Tuning an antibody against a heavy-metal-associated domain

The target is a heavy-metal-associated domain-containing protein from the Terrabacteria group.

Target sequence: MKKAIIENICCEGCAKDVKHVLENIYGVSSVSVSCEGGYALFDGFVSTEVIKSALADEGYRLVDIVKHRES

Starting antibody Fv, with its heavy chain (HC) and light chain (LC) each numbered sequentially: VH: EVQLQQSGPGLVKPSQTLSLTCAISGDSIDITSSILNWIRQSPSRGLEWLGRTVHTPSWRNDYAVSVKSRITINPDTSKNQFSLQLNSVTPEDTAVYYCARRPRLYSLSNVGGRSEVWGQGTMVTVSS VL: QAVVTQPASVSGSPGQSITISCTGTSSDIQLLIFVSWYQQHPGKAPKLIIYEVRILPSGISYRFSGSKSGNTASLTISGLQAEDEANYYCSSRLFHASFGGGTKVTVL

This is the structural model for those sequences.
């Protein structure tokens, strides 16, 4: 599972936008968005550039993608 | 019903600045709930996206690489308008210029306005 | 560089169905997200007829439909009418918000 750190997820409407964007990328699954945390969790093999461009089209800035470990 | 009305000069001399304005009218939607674009169309290049501005929660601009050094898009929330400036124009900038507005994906204020609306177009000729 | 390509022209007779393709220039099918279709009659602004691959805006005839399979999105016009004669553009809304080159539909 991966974590996309996203600037400016400021409300539940923004969280819904981000979730919708990511779910529409082929190969991306299990999307969850934390408004308070400023990140989205997802599974899939997807290039960082595709995610960055898709989010930017809706006005969101991808900061980084990191591996996410469940404990 | 949302309507976009464009204004600005149709003739610009080479090396000068092209300036256009797009006014949004027709319902209670303002530009802070919108994604605002400028596009141009010419026979040689077809439809060409120039840039956009969107408020999330501050104004963020994205510009096409081909014009990034010369373009500015300015929102004006008090007038429900947004403008295009393109500096240092050449005859290759001759085109019909369009503004376009679409709602953000999950804006609560866009019940009747989910679809994208285009302005009427402004023919801009760059010539001596 | 163009992200998508379209055929230059498509023709059909009144009452027929026609399909216009919009194919990604890369083998990466992730580049075809939020595909939109526009209709443009001569001298007029483009008009949105399909967004998010298959959703029709209010006021658009159900004769228009959209689909996507692999690296190709498609616009289908059923029950072809004279007023459907226009140029049609697709856009993937990725990487510079590129538009396809357009397809001229001729009604025979």

Every structure and binding outcome here comes from computation rather than experiment.

Step 1. Does HC Ile35→Val/HC Arg102→Phe/LC Glu52→Asp/LC Phe95→Gln bind at least as well as the starting design? Prediction: No, it falls short. The original residues touch the target's His20, Ser53, Asp57 and Glu58, with HC Arg102 forming salt bridges to both acids. Phenylalanine cannot replace that charge, but the variant has no reliable pose, so the cause is uncertain. The starting design remains the current lead.

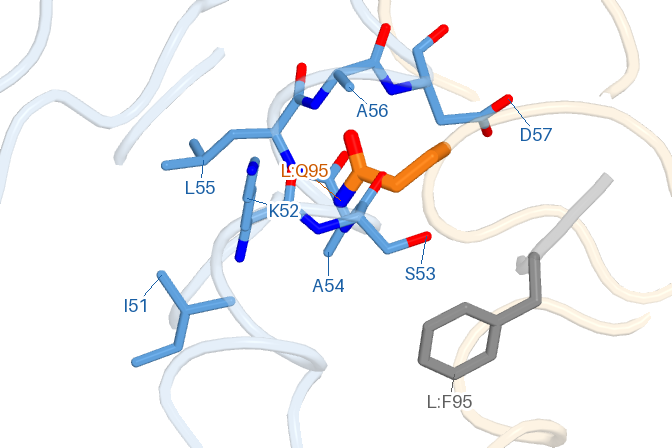
LC Phe95→Gln laid onto the earlier pose near target Ser53 and Ala54, with the old side chain gray, the new one orange and target residues blue. These views use one predicted model apiece and draw its polar contacts as dashes; some don't hold up in repeat predictions, and the text doesn't count them.

Step 2. Is HC Arg52→Lys/HC Thr56→Leu/LC Leu31→Asn/LC Leu94→Ile a good idea or a bad one for binding? Prediction: A good one; affinity rises. HC Lys52 trades a salt bridge with target Asp57 for a hydrogen bond to the backbone of target Ala56. HC Leu56 gives up threonine's side-chain hydrogen bonds but rests against target Gly59 and Tyr60, as suits a nonpolar group.

LC Asn31 bonds to the backbone of target Tyr26, where leucine only grazed nearby Val50, and LC position 94 shifts from target Ser53 and Ala54 to Val50. No single mutation can claim the gain, and all four enter the current lead.

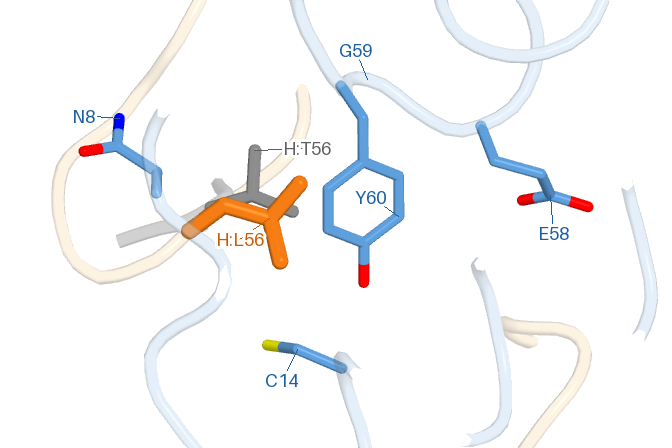
HC Thr56→Leu beside target Asn8, Gly59 and Tyr60.

Step 3. Does HC Leu105→Gly make the antibody less effective at binding? Prediction: Yes, less effective. This CDR-H3 leucine lies against target His20 and Glu58, whereas glycine offers only a backbone hydrogen bond to Glu58. Neighboring HC Tyr106 also leaves target Gly13 and Lys16 for His20. In this setting the new contacts apparently fail to repay the lost packing, and leucine stays.

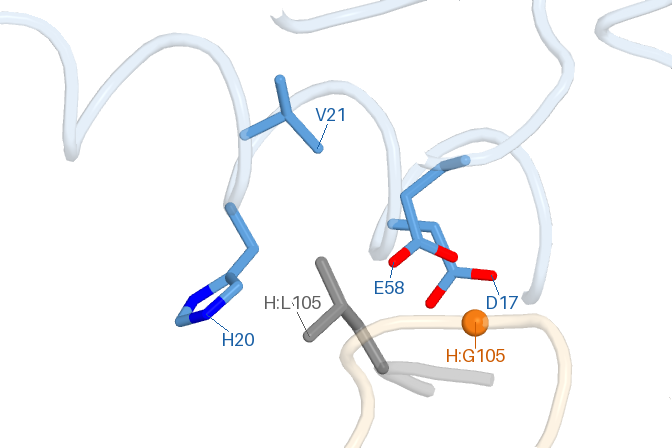
HC Leu105→Gly with target Asp17, His20, Val21 and Glu58.

Step 4. With the current lead as the bar, does HC Pro57→Arg/HC Leu105→Gly/LC Ile33→Asn clear it? Prediction: Yes, and surpasses it. The pose shifts. HC Arg57 settles against target Cys10, which proline only brushed, and the backbone of HC Gly105 now bonds to target Asp17. LC position 33 moves from packing against target Ile25 to a backbone-to-backbone hydrogen bond with Asn24, while LC Asn31 makes a similar bond with target Tyr26.

These gains seem to outweigh lost contacts, including those between HC Arg102 and target Asp57. All three mutations carry forward, even the glycine that hurts on its own, so its effect may depend on its companions and the pose.

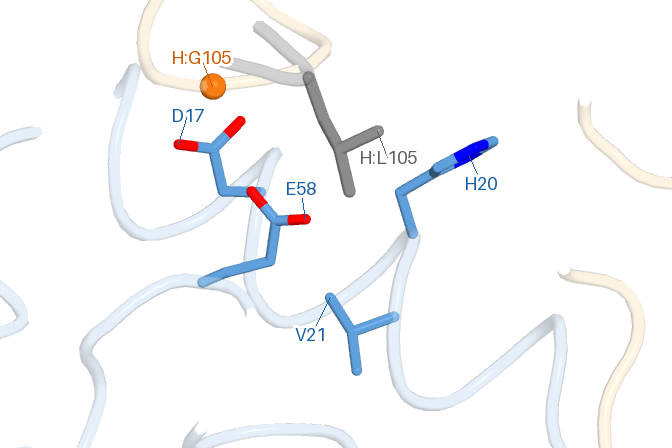
HC Leu105→Gly among target Asp17, His20, Val21 and Glu58.

Step 5. LC Leu32→Tyr: good or bad for binding? Prediction: Good; affinity rises sharply. Leucine at this CDR-L1 position packs against target Ile25 alone. Tyrosine keeps that contact, extends to Val50 and Ala54, and hydrogen-bonds to the Val50 backbone. A broad ring with a polar tip probably suits this patch because it can cover nonpolar side chains and also satisfy a backbone group. HC Lys52 gains a bond to the backbone of target Asp57 too. This becomes the current lead.

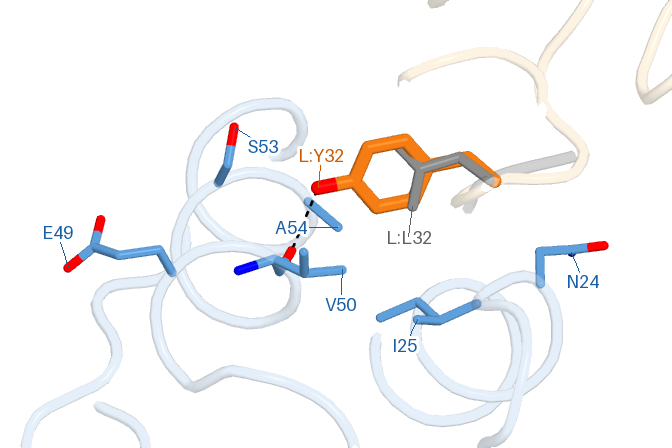
LC Leu32→Tyr with target Ile25, Val50 and Ala54.

Step 6. Does LC Arg93→Ile weaken the antibody's hold? Prediction: Yes, greatly. This CDR-L3 arginine packs against target Ser53, bonds to both its side chain and backbone, and forms a salt bridge with Asp57. Isoleucine, short and uncharged, hardly reaches Asp57, and LC His96 loses its own hydrogen bond to that residue. New salt bridges from HC Lys52 and HC Arg114 do not compensate, suggesting that this particular network matters. Arginine stays.

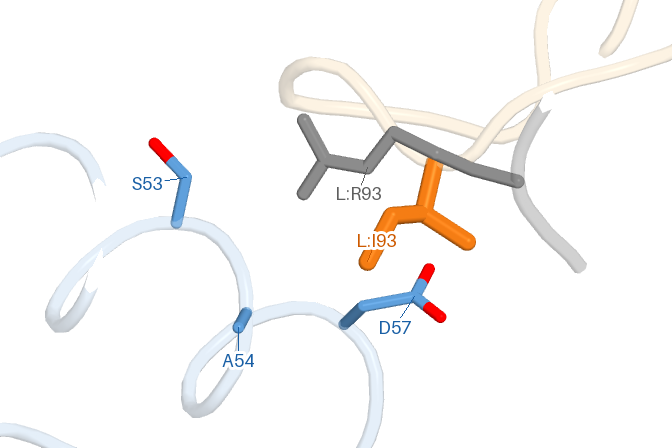
LC Arg93→Ile facing target Ser53, Ala54 and Asp57.

Step 7. Can HC Ser58→Arg/LC Tyr32→Leu/LC Asn33→Ile/LC Arg93→Ile match the current lead? Prediction: No, it falls far short. HC Ser58 has no stable contact to lose, but the set undoes step 5's tyrosine and repeats step 6's costly swap. Those are likely causes, though no dependable pose emerges to show it. The lead is unchanged.

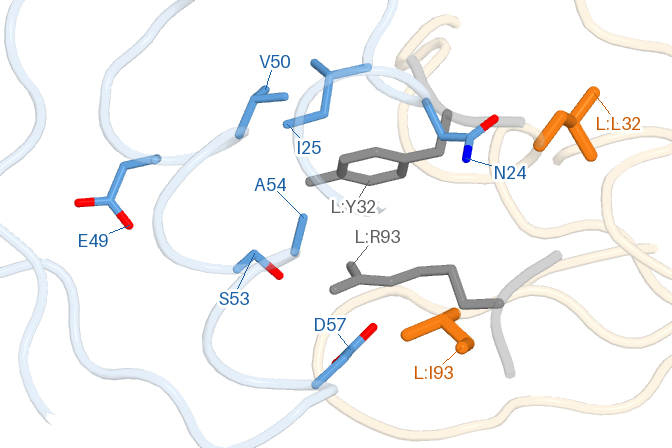
LC Tyr32→Leu/LC Arg93→Ile laid onto the earlier pose by target Ile25, Val50, Ser53 and Asp57.

Step 8. Does HC Lys52→Arg/HC Asn110→Asp/LC Asn31→Leu/LC Asn33→Ile help or hurt? Prediction: It hurts; binding drops steeply. In the lead, HC Lys52 contacts target Asp57, HC Asn110 has no regular partner, and the two LC asparagines pair backbones with target Tyr26 and Asn24. Backbone bonds need no particular side chain, but asparagine may favor the loop shape that allows them. With the pose unresolved, that remains a guess, and the set is dropped.

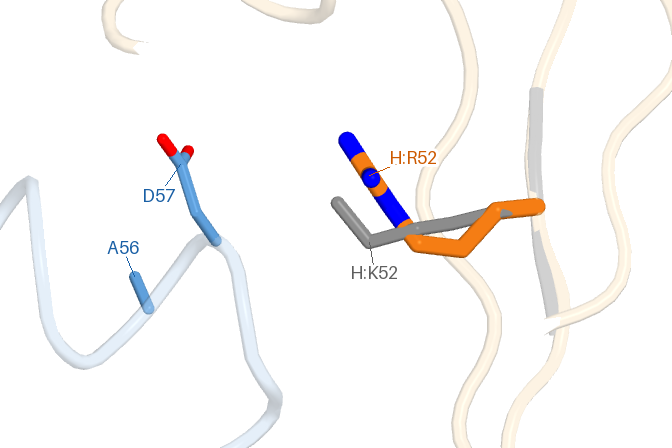
HC Lys52→Arg laid onto the earlier pose near target Ala56 and Asp57.

Step 9. Does HC Leu56→Met/HC Arg60→Asp/HC Arg104→Tyr/LC Tyr32→Arg leave the binder less effective? Prediction: Yes, much less. The lead uses HC Leu56 and HC Arg60 to hold target Asn8, while HC Arg104 only skims target Cys10 and Cys14. Replacing LC Tyr32 with a charged residue beside a nonpolar patch is a plausible culprit, but the variant cannot be placed with confidence. Nothing is kept.

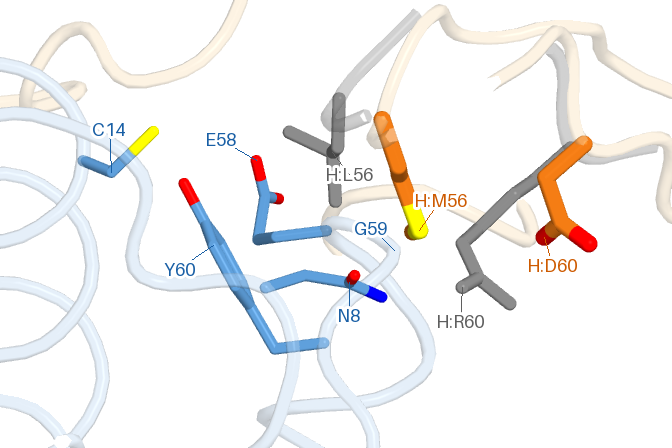
HC Leu56→Met/HC Arg60→Asp laid onto the earlier pose by target Asn8, Gly59 and Tyr60.

Step 10. Does HC Arg102→Met/LC Asn33→Ser/LC Phe34→Tyr meet the standard of the current lead? Prediction: No, it misses by a wide margin. Methionine cannot keep the salt bridge to target Glu58, and the LC mutations alter residues lying against target Val21 and Asn24. There is no trustworthy pose to separate these effects, and the lead stands.

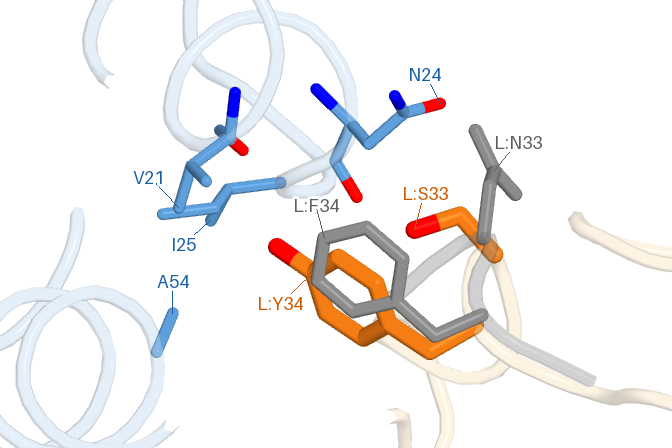
LC Phe34→Tyr/LC Asn33→Ser laid onto the earlier pose near target Val21, Asn24 and Ile25.

Step 11. Is HC Lys52→Pro/HC Gly105→Asp/HC Tyr106→Ala a good move or a bad one? Prediction: A bad one; binding drops. Proline loses lysine's packing and hydrogen bond at target Asp57. The two CDR-H3 positions only graze the target around Gly13 beforehand; afterward, aspartate still does little and alanine has no lasting contact. LC Arg93 also stops packing against target Ser53. The losses at Asp57 and Ser53 may explain the decline, and the set is discarded.

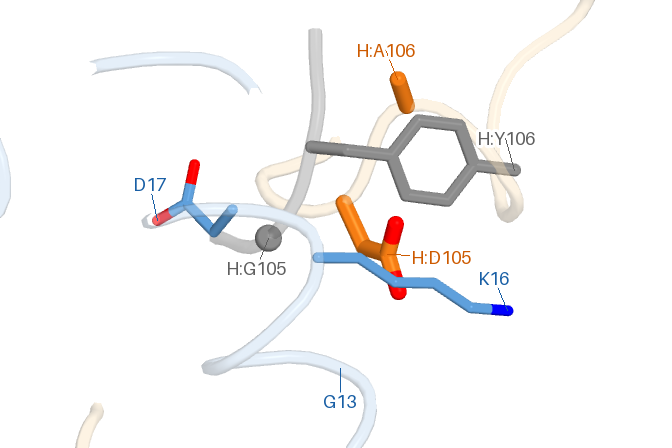
HC Gly105→Asp/HC Tyr106→Ala with target Gly13, Lys16 and Asp17.

Step 12. Does LC Phe34→Gly make binding less effective? Prediction: Yes. The ring covers target Val21 and Asn24, and glycine leaves nothing in its place. LC Tyr32 also loses its grip on target Val50, so phenylalanine may both supply contact and brace the loop. A few new HC contacts do not make up the difference, and phenylalanine stays.

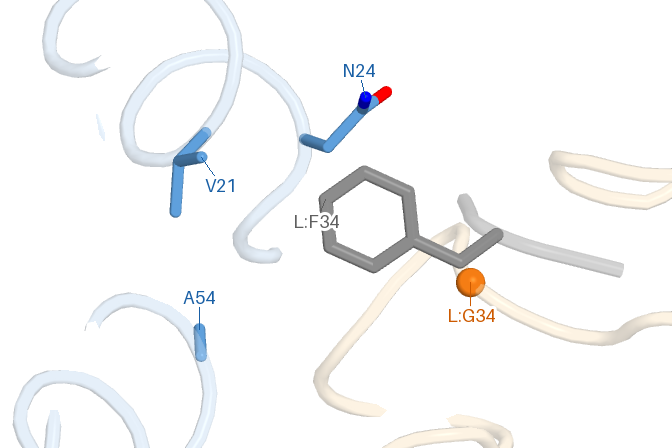
LC Phe34→Gly beside target Val21, Asn24 and Ala54.

Step 13. Is HC Arg102→Ser at least as good as the current lead? Prediction: No, it is far weaker. Serine has neither the reach nor the charge to keep arginine's salt bridge with target Glu58. Contacts also slip between HC Leu56 and target Asn8, and between LC Arg93 and target Ser53, although CDR-H3 gains bonds to target Asp17. The arginine, which is retained, appears to steady the wider interface. That fits the setbacks in steps 1 and 10, which also remove it.

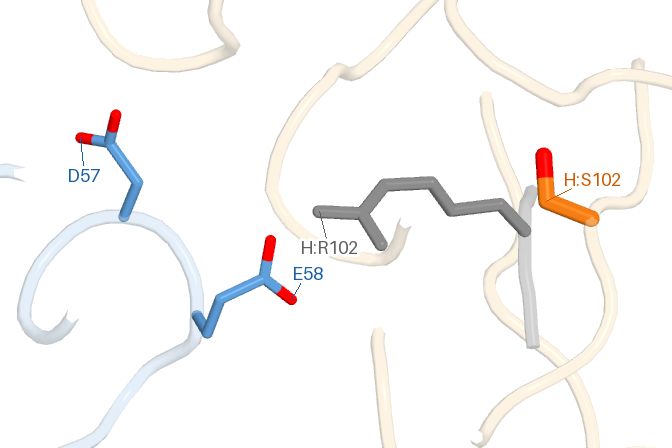
HC Arg102→Ser opposite target Asp57 and Glu58.

Step 14. HC Tyr106→His/HC Ser107→Pro/LC Arg93→Lys: good or bad for affinity? Prediction: Bad; it falls sharply. The HC positions contribute little before and only brush target His20 after. LC Lys93 keeps the positive charge, yet loses the bonds to target Ser53 and scarcely meets Asp57. Arginine's branched, hydrogen-bonding tip may matter beyond its charge, though the HC mutations could share the blame. The lead holds.

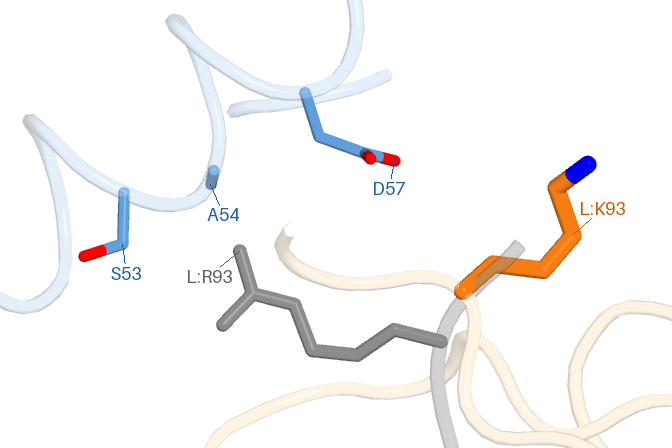
LC Arg93→Lys near target Ser53, Ala54 and Asp57.

Step 15. Does HC Leu56→Thr/LC Asn33→Phe/LC Arg93→Thr reduce binding? Prediction: Yes, severely. The set replaces residues that contact the target's Asn8, Gly59 and Tyr60, its Asn24, and its Ser53 and Asp57, respectively. No convincing pose results, but threonine is too short to do arginine's job, making that a likely contributor. None of these is adopted.

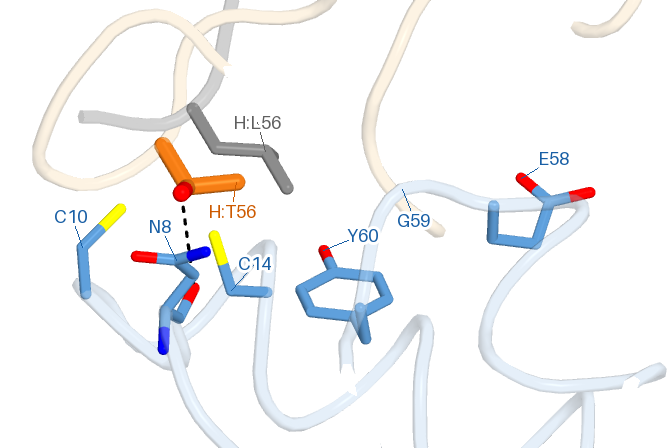
HC Leu56→Thr with target Asn8, Gly59 and Tyr60.

Step 16. Does HC Arg57→Pro/LC Asn31→Asp/LC Arg93→Ile keep up with the current lead? Prediction: No, it trails far behind. The first two mutations change residues touching target Cys10, Tyr26 and Val50, and the pose is too uncertain to show their effects. The third is damaging alone in step 6 and could account for the result. The lead stays put.

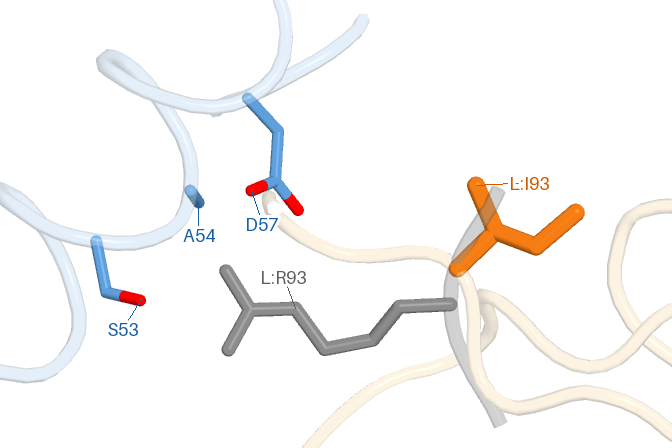
LC Arg93→Ile laid onto the earlier pose by target Ser53, Ala54 and Asp57.

Step 17. Is HC Arg60→Tyr/LC Phe34→Trp/LC Glu52→Gln good or bad for binding? Prediction: Bad; binding drops substantially. HC position 60 abandons its hydrogen bond to target Asn8 for contacts with Ala56 and Gly59. LC Trp34 keeps phenylalanine's partners and adds target Ala54, while LC position 52 moves from target His20 to Asn24. HC Leu56 also lets go of target Asn8, and LC Arg93 loses its bond to the backbone of target Ser53. Those losses may matter, but the contacts do not clearly explain so large a drop. The set is not kept.

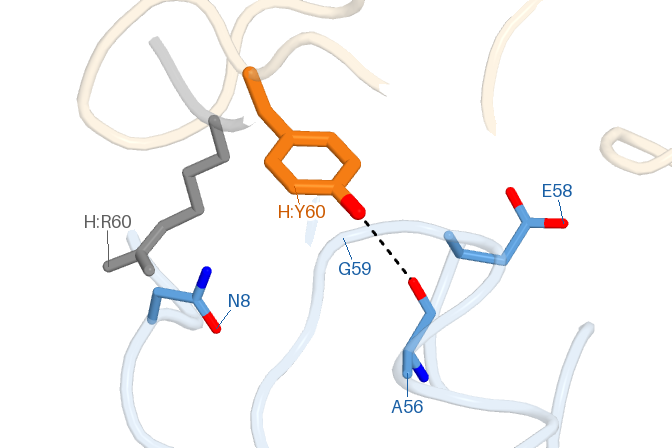
HC Arg60→Tyr with target Asn8, Ala56 and Gly59.

The best design overall is the lead from step 5, which combines the mutations of steps 2, 4 and 5. It has a confidently modelled interface and is predicted to bind far better than the starting antibody.

Final sequence: VH: EVQLQQSGPGLVKPSQTLSLTCAISGDSIDITSSILNWIRQSPSRGLEWLGKTVHLRSWRNDYAVSVKSRITINPDTSKNQFSLQLNSVTPEDTAVYYCARRPRGYSLSNVGGRSEVWGQGTMVTVSS VL: QAVVTQPASVSGSPGQSITISCTGTSSDIQNYNFVSWYQQHPGKAPKLIIYEVRILPSGISYRFSGSKSGNTASLTISGLQAEDEANYYCSSRIFHASFGGGTKVTVL

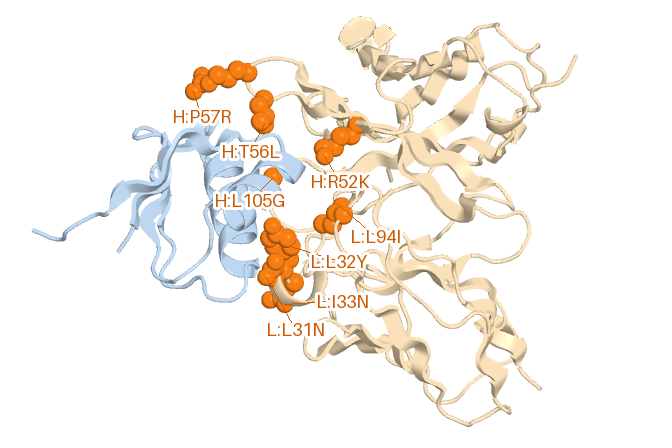
The final complex, with the target pale blue, the antibody pale orange and the side chains that differ from the start as orange spheres.

So what does this target want? The predictions favor arginine at LC 93 for target Ser53 and Asp57, and another at HC 102 for target Glu58. They favor aromatic side chains in CDR-L1: tyrosine at LC 32 over target Ile25, Val50 and Ala54, and phenylalanine at LC 34 against target Val21 and Asn24. Single mutations support all four choices.

With less certainty, they favor asparagines at LC 31 and 33 along the target's backbone, lysine at HC 52 beside target Asp57, and leucine at HC 56 against target Gly59 and Tyr60. They argue against shortening or neutralizing either key arginine, stripping away the CDR-L1 rings, or assuming that a new salt bridge elsewhere will replace a well-placed one.